# Mutating a minibinder against a Rhabditina protein-disulfide reductase

Target, a protein-disulfide reductase from Rhabditina: MDLFVGKPLLGPDGTGCDAKSALEGKMIALYFSAMWCPSCRQFTPKLGRFYKELKESGKNFEIVLVSRDREDEDLKEYLTEHCGGWLAIPFGDGRIQEFLAKYEVPTIPALKVLKDDGSILVADARNQVQEKGRDDPVKLFEEWQALLSK

Starting minibinder: QSLKDLPDSEEQAVLREAFTIVMRRRGFSEAFIQEVVSSKNLNSERLAGLFARLGYSPEEMQELIDEVYNLAKRIVEERNQ

This is the structural model for those sequences.
Amino acid sequence: MDLFVGKPLLGPDGTGCDAKSALEGKMIALYFSAMWCPSCRQFTPKLGRFYKELKESGKNFEIVLVSRDREDEDLKEYLTEHCGGWLAIPFGDGRIQEFLAKYEVPTIPALKVLKDDGSILVADARNQVQEKGRDDPVKLFEEWQALLSK
Amino acid sequence: QSLKDLPDSEEQAVLREAFTIVMRRRGFSEAFIQEVVSSKNLNSERLAGLFARLGYSPEEMQELIDEVYNLAKRIVEERNQ
Repeated sequence: MDLFVGKPLLGPDGTGCDAKSALEGKMIALYFSAMWCPSCRQFTPKLGRFYKELKESGKNFEIVLVSRDREDEDLKEYLTEHCGGWLAIPFGDGRIQEFLAKYEVPTIPALKVLKDDGSILVADARNQVQEKGRDDPVKLFEEWQALLSK
Repeated sequence: QSLKDLPDSEEQAVLREAFTIVMRRRGFSEAFIQEVVSSKNLNSERLAGLFARLGYSPEEMQELIDEVYNLAKRIVEERNQ
């Protein structure tokens, strides 16, 4: 996926990691969020539980935080202390504004599951995780995978 | 204790109450409010869609969603006193 070529991501500990090795072979979701956002603070733990269940079930799924926090310190605190162990675009990286525009995200939280070419596979993944992700997270992920084989 | 820890049904009841208060302040009719809260569960994405159809800007939509969730959080806090 060319969206991430050439620049590092942050790992769950807030330190830089190589995007190719971190994302290779995985279904990718962009999570548009911020530590200051009340509805994001409500949703992020639910997304965390969903993500954990998929990882424990051996599913190749990865989340990349696209933070709207206004300072590097806040982005890193959000990622390391309040998120579920996923990756992030570093603060100040031009991809934050680029992805907000490309995926037309008017409000947060928003969760966009991507195809291999960077186009949207699931635009309303935030709703789907909220409604279906608690009871059977693996089934929901498999529904997303089935969309790829259409 | 906190909004994020509630069972889903209790979370929905509190979100519906908060939404009702916010919309009453803005002059919406009880009929309109009841139609919204009775049809489907509330969440930030559904609220965004509703506010977009009402003609709010993205900035206004985010502010309204934030207002509903902050009030919901306060309702839970007050209920525990």

All structures here are predictions, and the binding changes were computed from them rather than measured.

Round 1. E11L/N70W gave a large predicted loss against the starting design. Binder Glu11 had formed a hydrogen bond with target Gln42 and a salt bridge with target Lys46, neither of which a leucine side chain can make. Binder Asn70 had rested against target Pro38, where tryptophan may have been too bulky. The variant could not be placed reliably on the target, so these explanations are inferences from the old contacts.

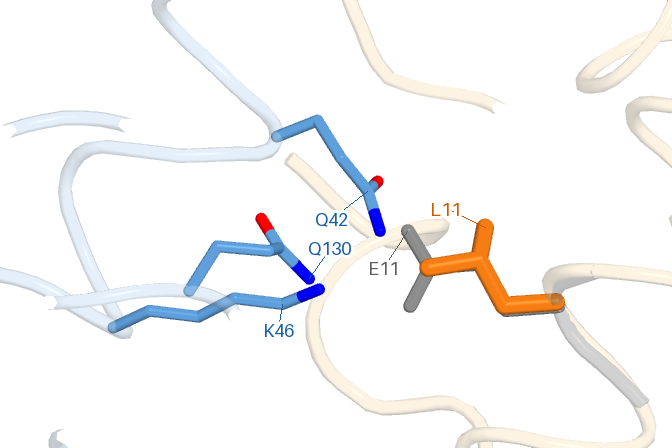
E11L overlaid on the starting pose near target Gln42 and Lys46, with the old side chain gray, the new one orange and target residues blue. Throughout, dashed lines are the polar contacts of just the one model drawn; the description keeps to bonds found in a majority of the models.

Round 2. K4A/T20S/P58E/Q62S was predicted to destabilize the complex severely, and no dependable binding mode emerged. Binder Gln62 had lain against target Thr107 and hydrogen-bonded to the backbone of target Ile108, a reach that serine probably lacks. P58E put a charge where the binder's proline had met target Pro106. Binder Lys4 had made a backbone hydrogen bond with target Gln42, while binder Thr20 had no lasting contact.

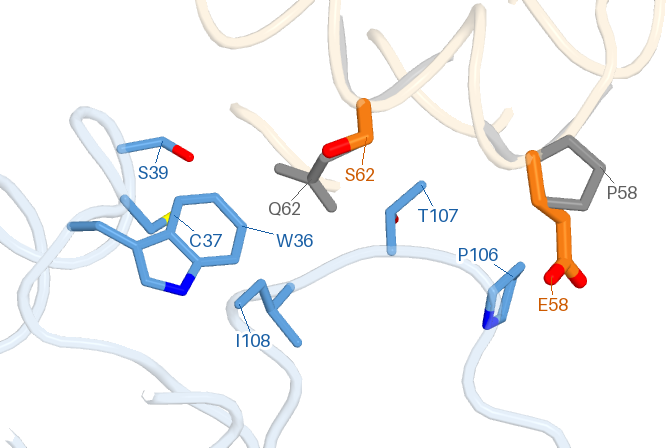
Q62S and P58E on the starting pose, with target Pro106, Thr107 and Ile108.

Round 3. N43Q/E45M/M61K was expected to reduce affinity. Binder Asn43 and Glu45 had both hydrogen-bonded to target Asn127, and binder Met61 had covered target Pro106 and Thr107. Methionine cannot replace glutamate's hydrogen bonding, and lysine may be costly beside a largely nonpolar patch, although the variant's placement was too uncertain to confirm either idea.

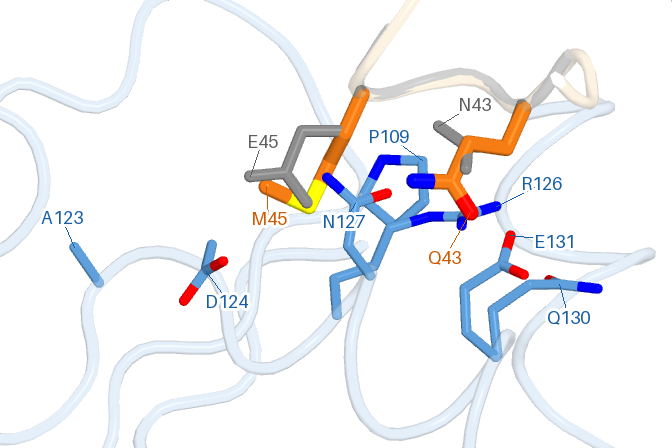
E45M and N43Q superimposed on the starting pose beside target Asp124, Arg126 and Asn127.

Round 4. With E45Y/N70D/K73E, predicted affinity decreased sharply. Binder Glu45 had touched target Asp124 and Asn127, and binder Asn70 had touched target Pro38. Binder Lys73 had no regular partner, but N70D and K73E together made the binder's fourth helix more acidic, which may have been unfavorable. No trustworthy complex was available to separate these effects.

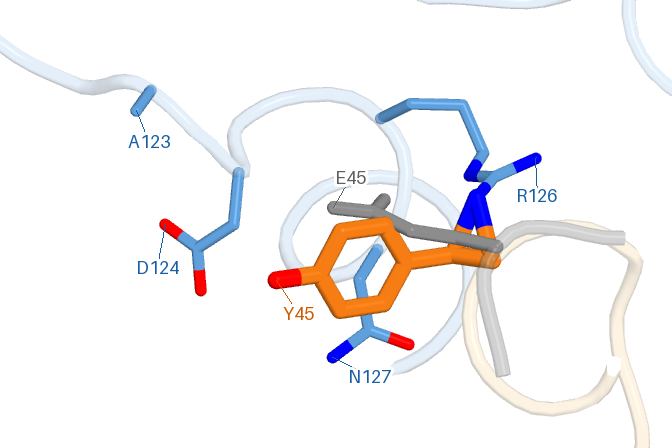
E45Y among target Ala123, Asp124, Arg126 and Asn127.

Round 5. L3F/N41L/A48P/Q62R was predicted to be highly damaging and left the binding geometry unresolved. Binder Ala48 had only grazed target Thr107, but it lay within the third helix, which proline could disrupt. Arginine may also have been a poor substitute for binder Gln62 against the target backbone. In the binder's loops, Leu3 had contacted target Gln42, while Asn41 had no persistent partner.

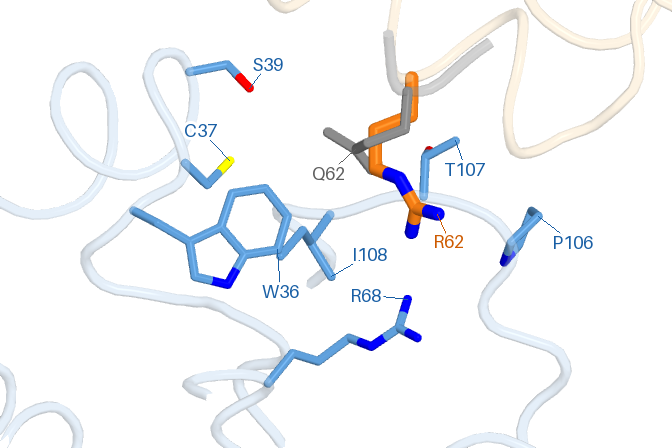
Q62R placed on the starting pose near target Trp36, Arg68, Thr107 and Ile108.

Round 6. S39E/N41D/E45Y/N70D produced a predicted loss, with no convincing bound arrangement. Binder Ser39 and Asn41 had made no regular target contacts, whereas the other mutations again altered the binder's side chains at target Asn127 and Pro38. The added negative charge might have contributed, but the contacts did not identify a cause.

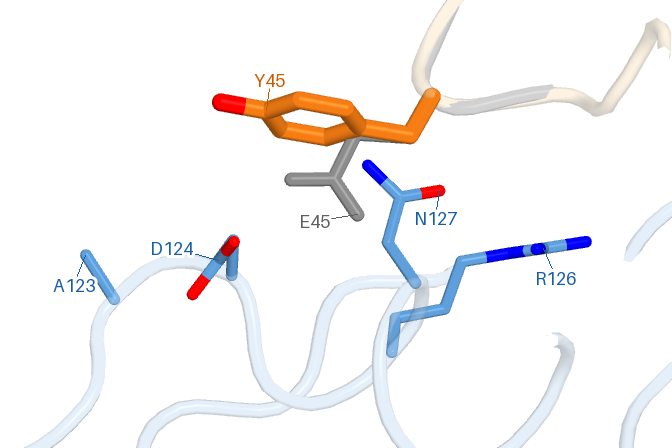
E45Y overlaid on the starting pose beside target Asp124, Arg126 and Asn127.

Round 7. S2K/E45Y was expected to reduce affinity greatly. Binder Ser2 had not engaged the target consistently, so losing the hydrogen bond from binder Glu45 to the backbone of target Asn127 was one possible cause. However, the variant had no reliable placement, and an effect of the new lysine could not be excluded. The starting sequence remained the best design so far.

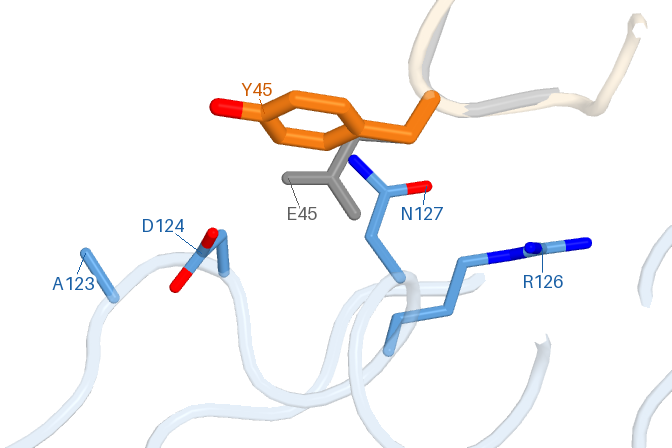
E45Y on the starting pose, with target Ala123, Asp124, Arg126 and Asn127.

Round 8. L3F/N43D/R46P/M61Q brought a large predicted gain, and all four mutations were carried forward. Binder Asn43 had leaned on target Arg126 and hydrogen-bonded to target Asn127; the new aspartate formed a salt bridge with that arginine. R46P removed a nearby positive charge, which may have helped, and left a proline brushing target Asn127 from early in the third helix, where proline is usually easier to accommodate. Binder Phe3 kept the contact with target Gln42 and added a backbone hydrogen bond. Meanwhile, binder Gln61 only skimmed target Thr107, and binder Glu45 lost its contact with target Asp124 and its bond to the target Asn127 backbone. The salt bridge is a plausible source of the gain, but no mutation was tested alone.

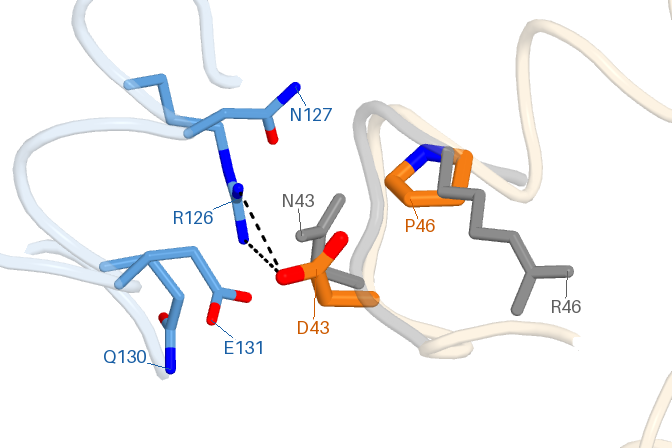
N43D and R46P with target Arg126, Asn127, Gln130 and Glu131.

Round 9. D8Q/D43W/E45L/Q62T was predicted to be strongly damaging relative to the round 8 design. In that design, binder Asp8 paired with target Lys46, having started out with target Arg134, and binder Asp43 paired with target Arg126. Binder Glu45 and Gln62 hydrogen-bonded to target Asn127 and Ile108, respectively. Disturbing so much polar pairing at once probably explains why no clear binding mode remained.

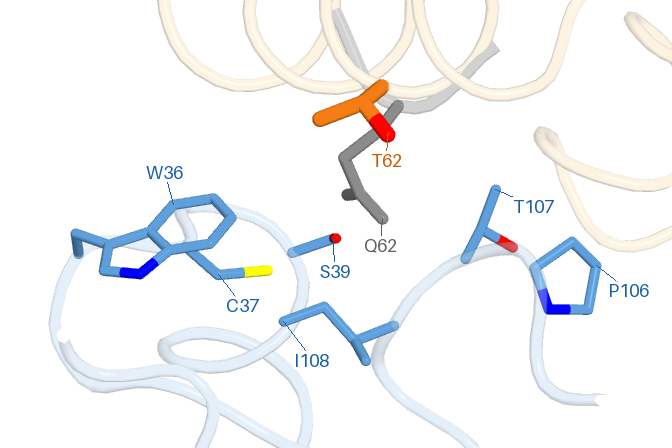
Q62T superimposed on the earlier pose near target Trp36, Thr107 and Ile108.

Round 10. K4I/S44Y was expected to enhance affinity and became the best design so far. Binder Ser44 had made only glancing contacts. Tyrosine reached across target Ile108, Pro109 and Arg126, hydrogen-bonding to target Thr107 and the backbone from there to Pro109, so its ring and hydroxyl both appeared useful. Binder Ile4 lightly touched target Arg41, Gln42 and Pro45, where lysine had brushed only the glutamine. Either mutation could have contributed.

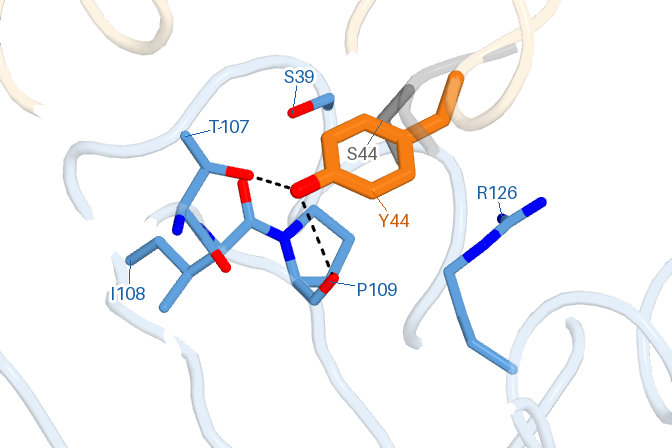
S44Y beside target Thr107, Ile108, Pro109 and Arg126.

Round 11. With V37T/Y44S/E45Y, predicted affinity increased, and this variant became the best design so far. Returning binder position 44 to serine exchanged the tyrosine's broad contacts for a hydrogen bond to target Arg126. Binder Tyr45 gave up glutamate's salt bridge to that arginine but lay against target Asp124, Arg126 and Asn127, plausibly a good surface for a flat ring. Binder Ile4 settled onto target Gln42 as binder Glu11 lost its packing there, and binder position 37 still had no stable contact. E45Y had accompanied predicted losses in rounds 4, 6 and 7, so its value may depend on the surrounding sequence, or its companions may have caused those losses.

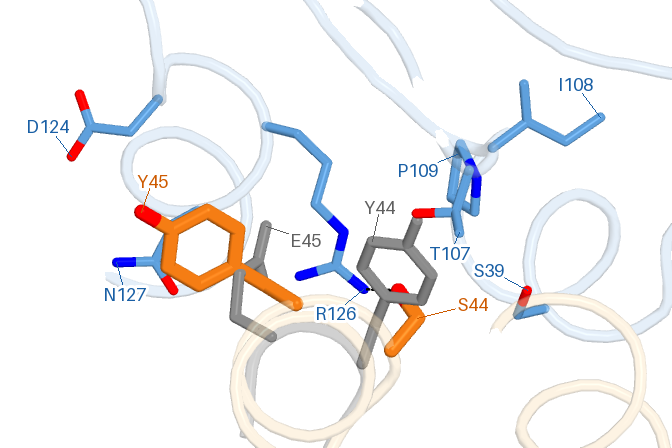
Y44S and E45Y with target Pro109, Asp124, Arg126 and Asn127.

Round 12. E11R/Y69M gave a large predicted loss against the round 11 design, with no credible docked structure. Arginine reversed the charge of binder Glu11, probably turning attraction to target Lys46 into repulsion. Binder Tyr69 had spanned target Pro38, Ser39 and Gln42, a surface that a slender methionine might cover less well.

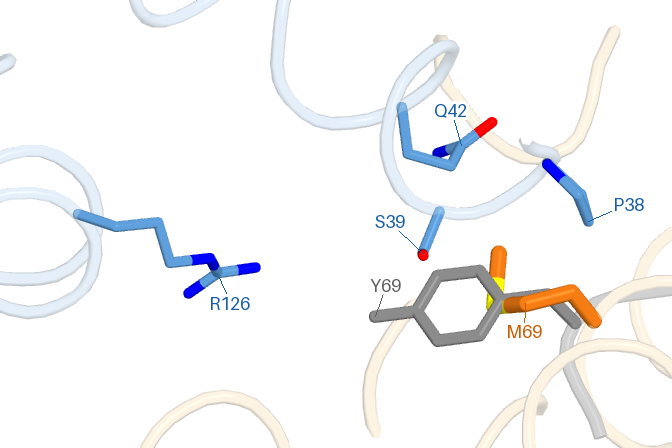
Y69M overlaid on the earlier pose near target Pro38, Ser39 and Gln42.

Round 13. F3R/D8K/Q62D was predicted to destabilize the complex greatly. Binder Phe3 had rested on target Gln42 and binder Asp8 had paired with target Lys46, so the new positive charges may have been repelled by that lysine. Aspartate was also probably too short to reproduce the bond from binder Gln62 to target Ile108. The new contacts could not be determined.

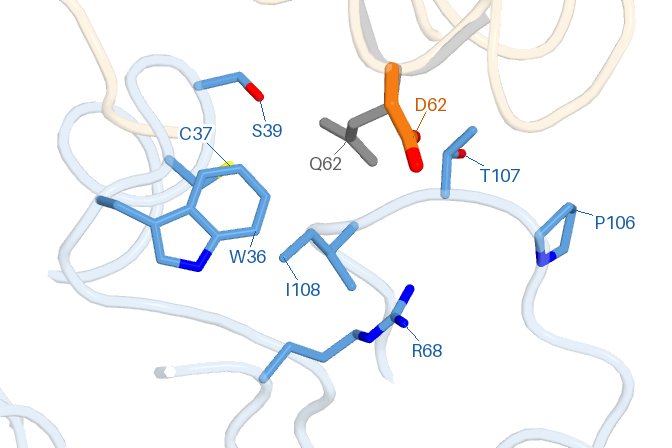
Q62D on the earlier pose, with target Trp36, Arg68, Thr107 and Ile108.

Round 14. For D8N/E11H/P58Y, predicted affinity decreased steeply, and the binder's position became uncertain. Binder Asp8 and Glu11 had both formed salt bridges with target Lys46. Asparagine and histidine are polar but lack the negative charge, suggesting that polarity alone may not suffice. Tyrosine could also have spoiled the fit of binder position 58 against target Pro106.

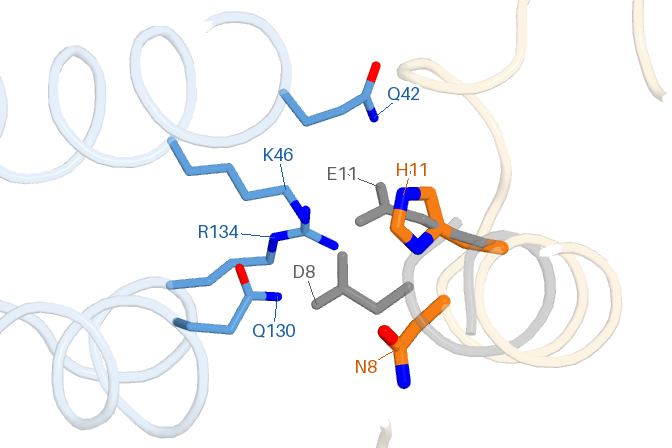
D8N and E11H placed on the earlier pose near target Gln42, Lys46 and Arg134.

Round 15. D8H/Q62D was expected to reduce affinity substantially, and yielded no well-defined complex. Binder Glu11 was retained this time, but apparently could not compensate for changing both binder Asp8, at target Lys46, and binder Gln62, at target Thr107 and Ile108. Unlike glutamine, a charged aspartate side chain cannot donate a hydrogen bond, which may matter beside exposed backbone.

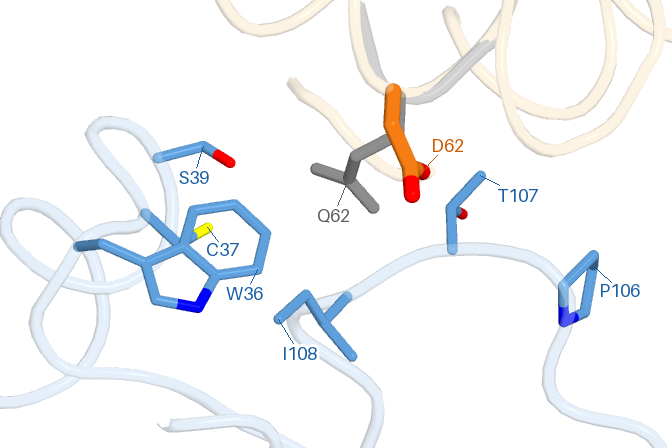
Q62D superimposed on the earlier pose beside target Pro106, Thr107 and Ile108.

Round 16. Q61T/D66V led to a heavy predicted loss. Binder Gln61 had sat against target Thr107, and binder Asp66 against target Pro38. Threonine and valine both branch close to the backbone and are less suited to helices, so they may have weakened the fourth helix or altered its fit. Without a reliable bound structure, that remained conjecture.

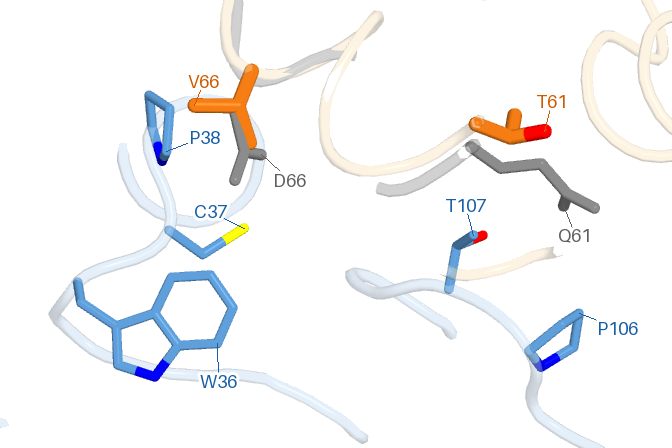
D66V and Q61T overlaid on the earlier pose with target Pro38 and Thr107.

Round 17. E11K/D43L was predicted to be very damaging. Binder Glu11 and Asp43 had formed salt bridges with target Lys46 and Arg126, respectively. Leucine removed an acid that sat close to the like-charged target Glu131, but any relief was probably outweighed by the lost pairings and the new positive charge. No settled orientation was found.

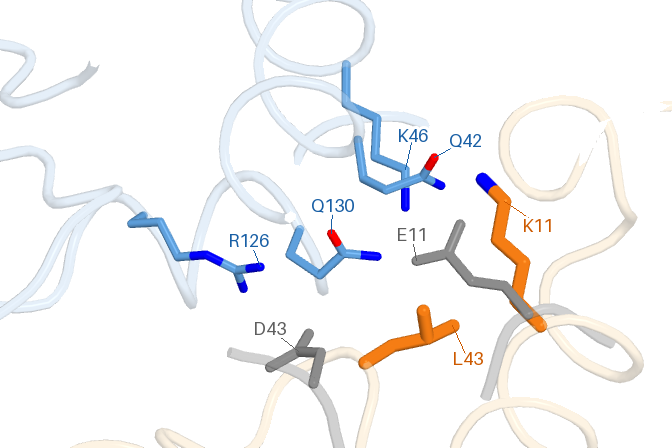
E11K and D43L on the earlier pose near target Gln42, Lys46 and Arg126.

Round 18. F3N/D8W resulted in a large predicted loss. Asparagine offered less surface than binder Phe3 had presented to target Gln42, and tryptophan could not preserve the salt bridge from binder Asp8 to target Lys46. Either might account for the result, as the variant's own contacts were unresolved.

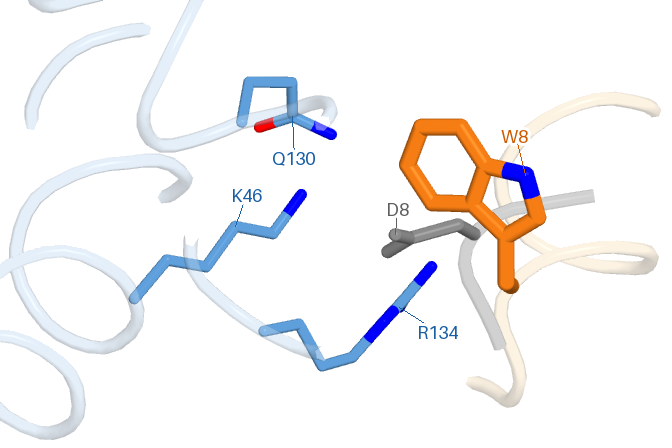
D8W with target Lys46, Gln130 and Arg134.

The best design overall came from round 11. It carried L3F/K4I/V37T/N43D/E45Y/R46P/M61Q, with a confidently modelled interface and a large predicted gain over the start.

Final sequence: QSFIDLPDSEEQAVLREAFTIVMRRRGFSEAFIQEVTSSKNLDSYPLAGLFARLGYSPEEQQELIDEVYNLAKRIVEERNQ

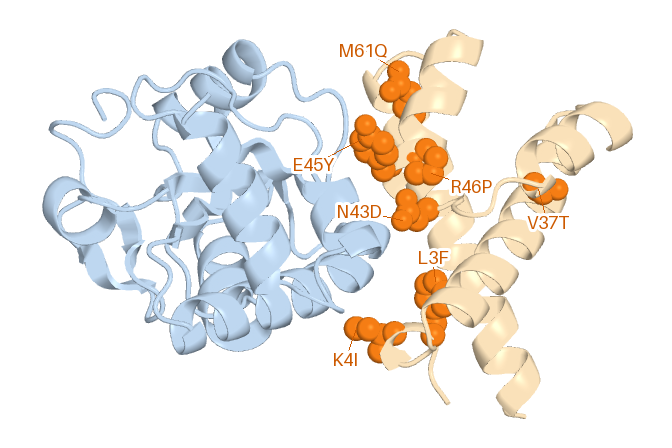
The whole final complex, with the target pale blue, the binder pale orange and side chains that differ from the start as orange spheres.

For this target, the predictions favor acids facing its basic residues: binder Asp8 and Glu11 at target Lys46, and binder Asp43 at target Arg126. Around that arginine, the best combination had binder Ser44 supplying a hydrogen bond and binder Tyr45 a broad ring, with binder Asn41 bonding to nearby target Glu131. Tyrosine at binder position 44 also featured in a predicted gain. At target Gln42, the favored design placed the hydrophobic binder residues Phe3 and Ile4.

Along the binder's fourth helix, the predictions favor keeping Gln62, whose long, neutral side chain reaches the backbone of target Ile108. Binder Pro58, Gln61 and Ile65 cover the target's Pro106 and Thr107 patch, while binder Asp66, the aromatic Tyr69 and Asn70 fit around target Pro38.

The changes to avoid are neutralizing or reversing the acids at binder positions 8, 11 and 43, replacing binder Gln62, and probably putting proline deep in the third helix or threonine and valine at binder positions 61 and 66. Because every round combined mutations, these predicted preferences are best supported where losses recurred with different replacements, at binder positions 8, 11 and 62.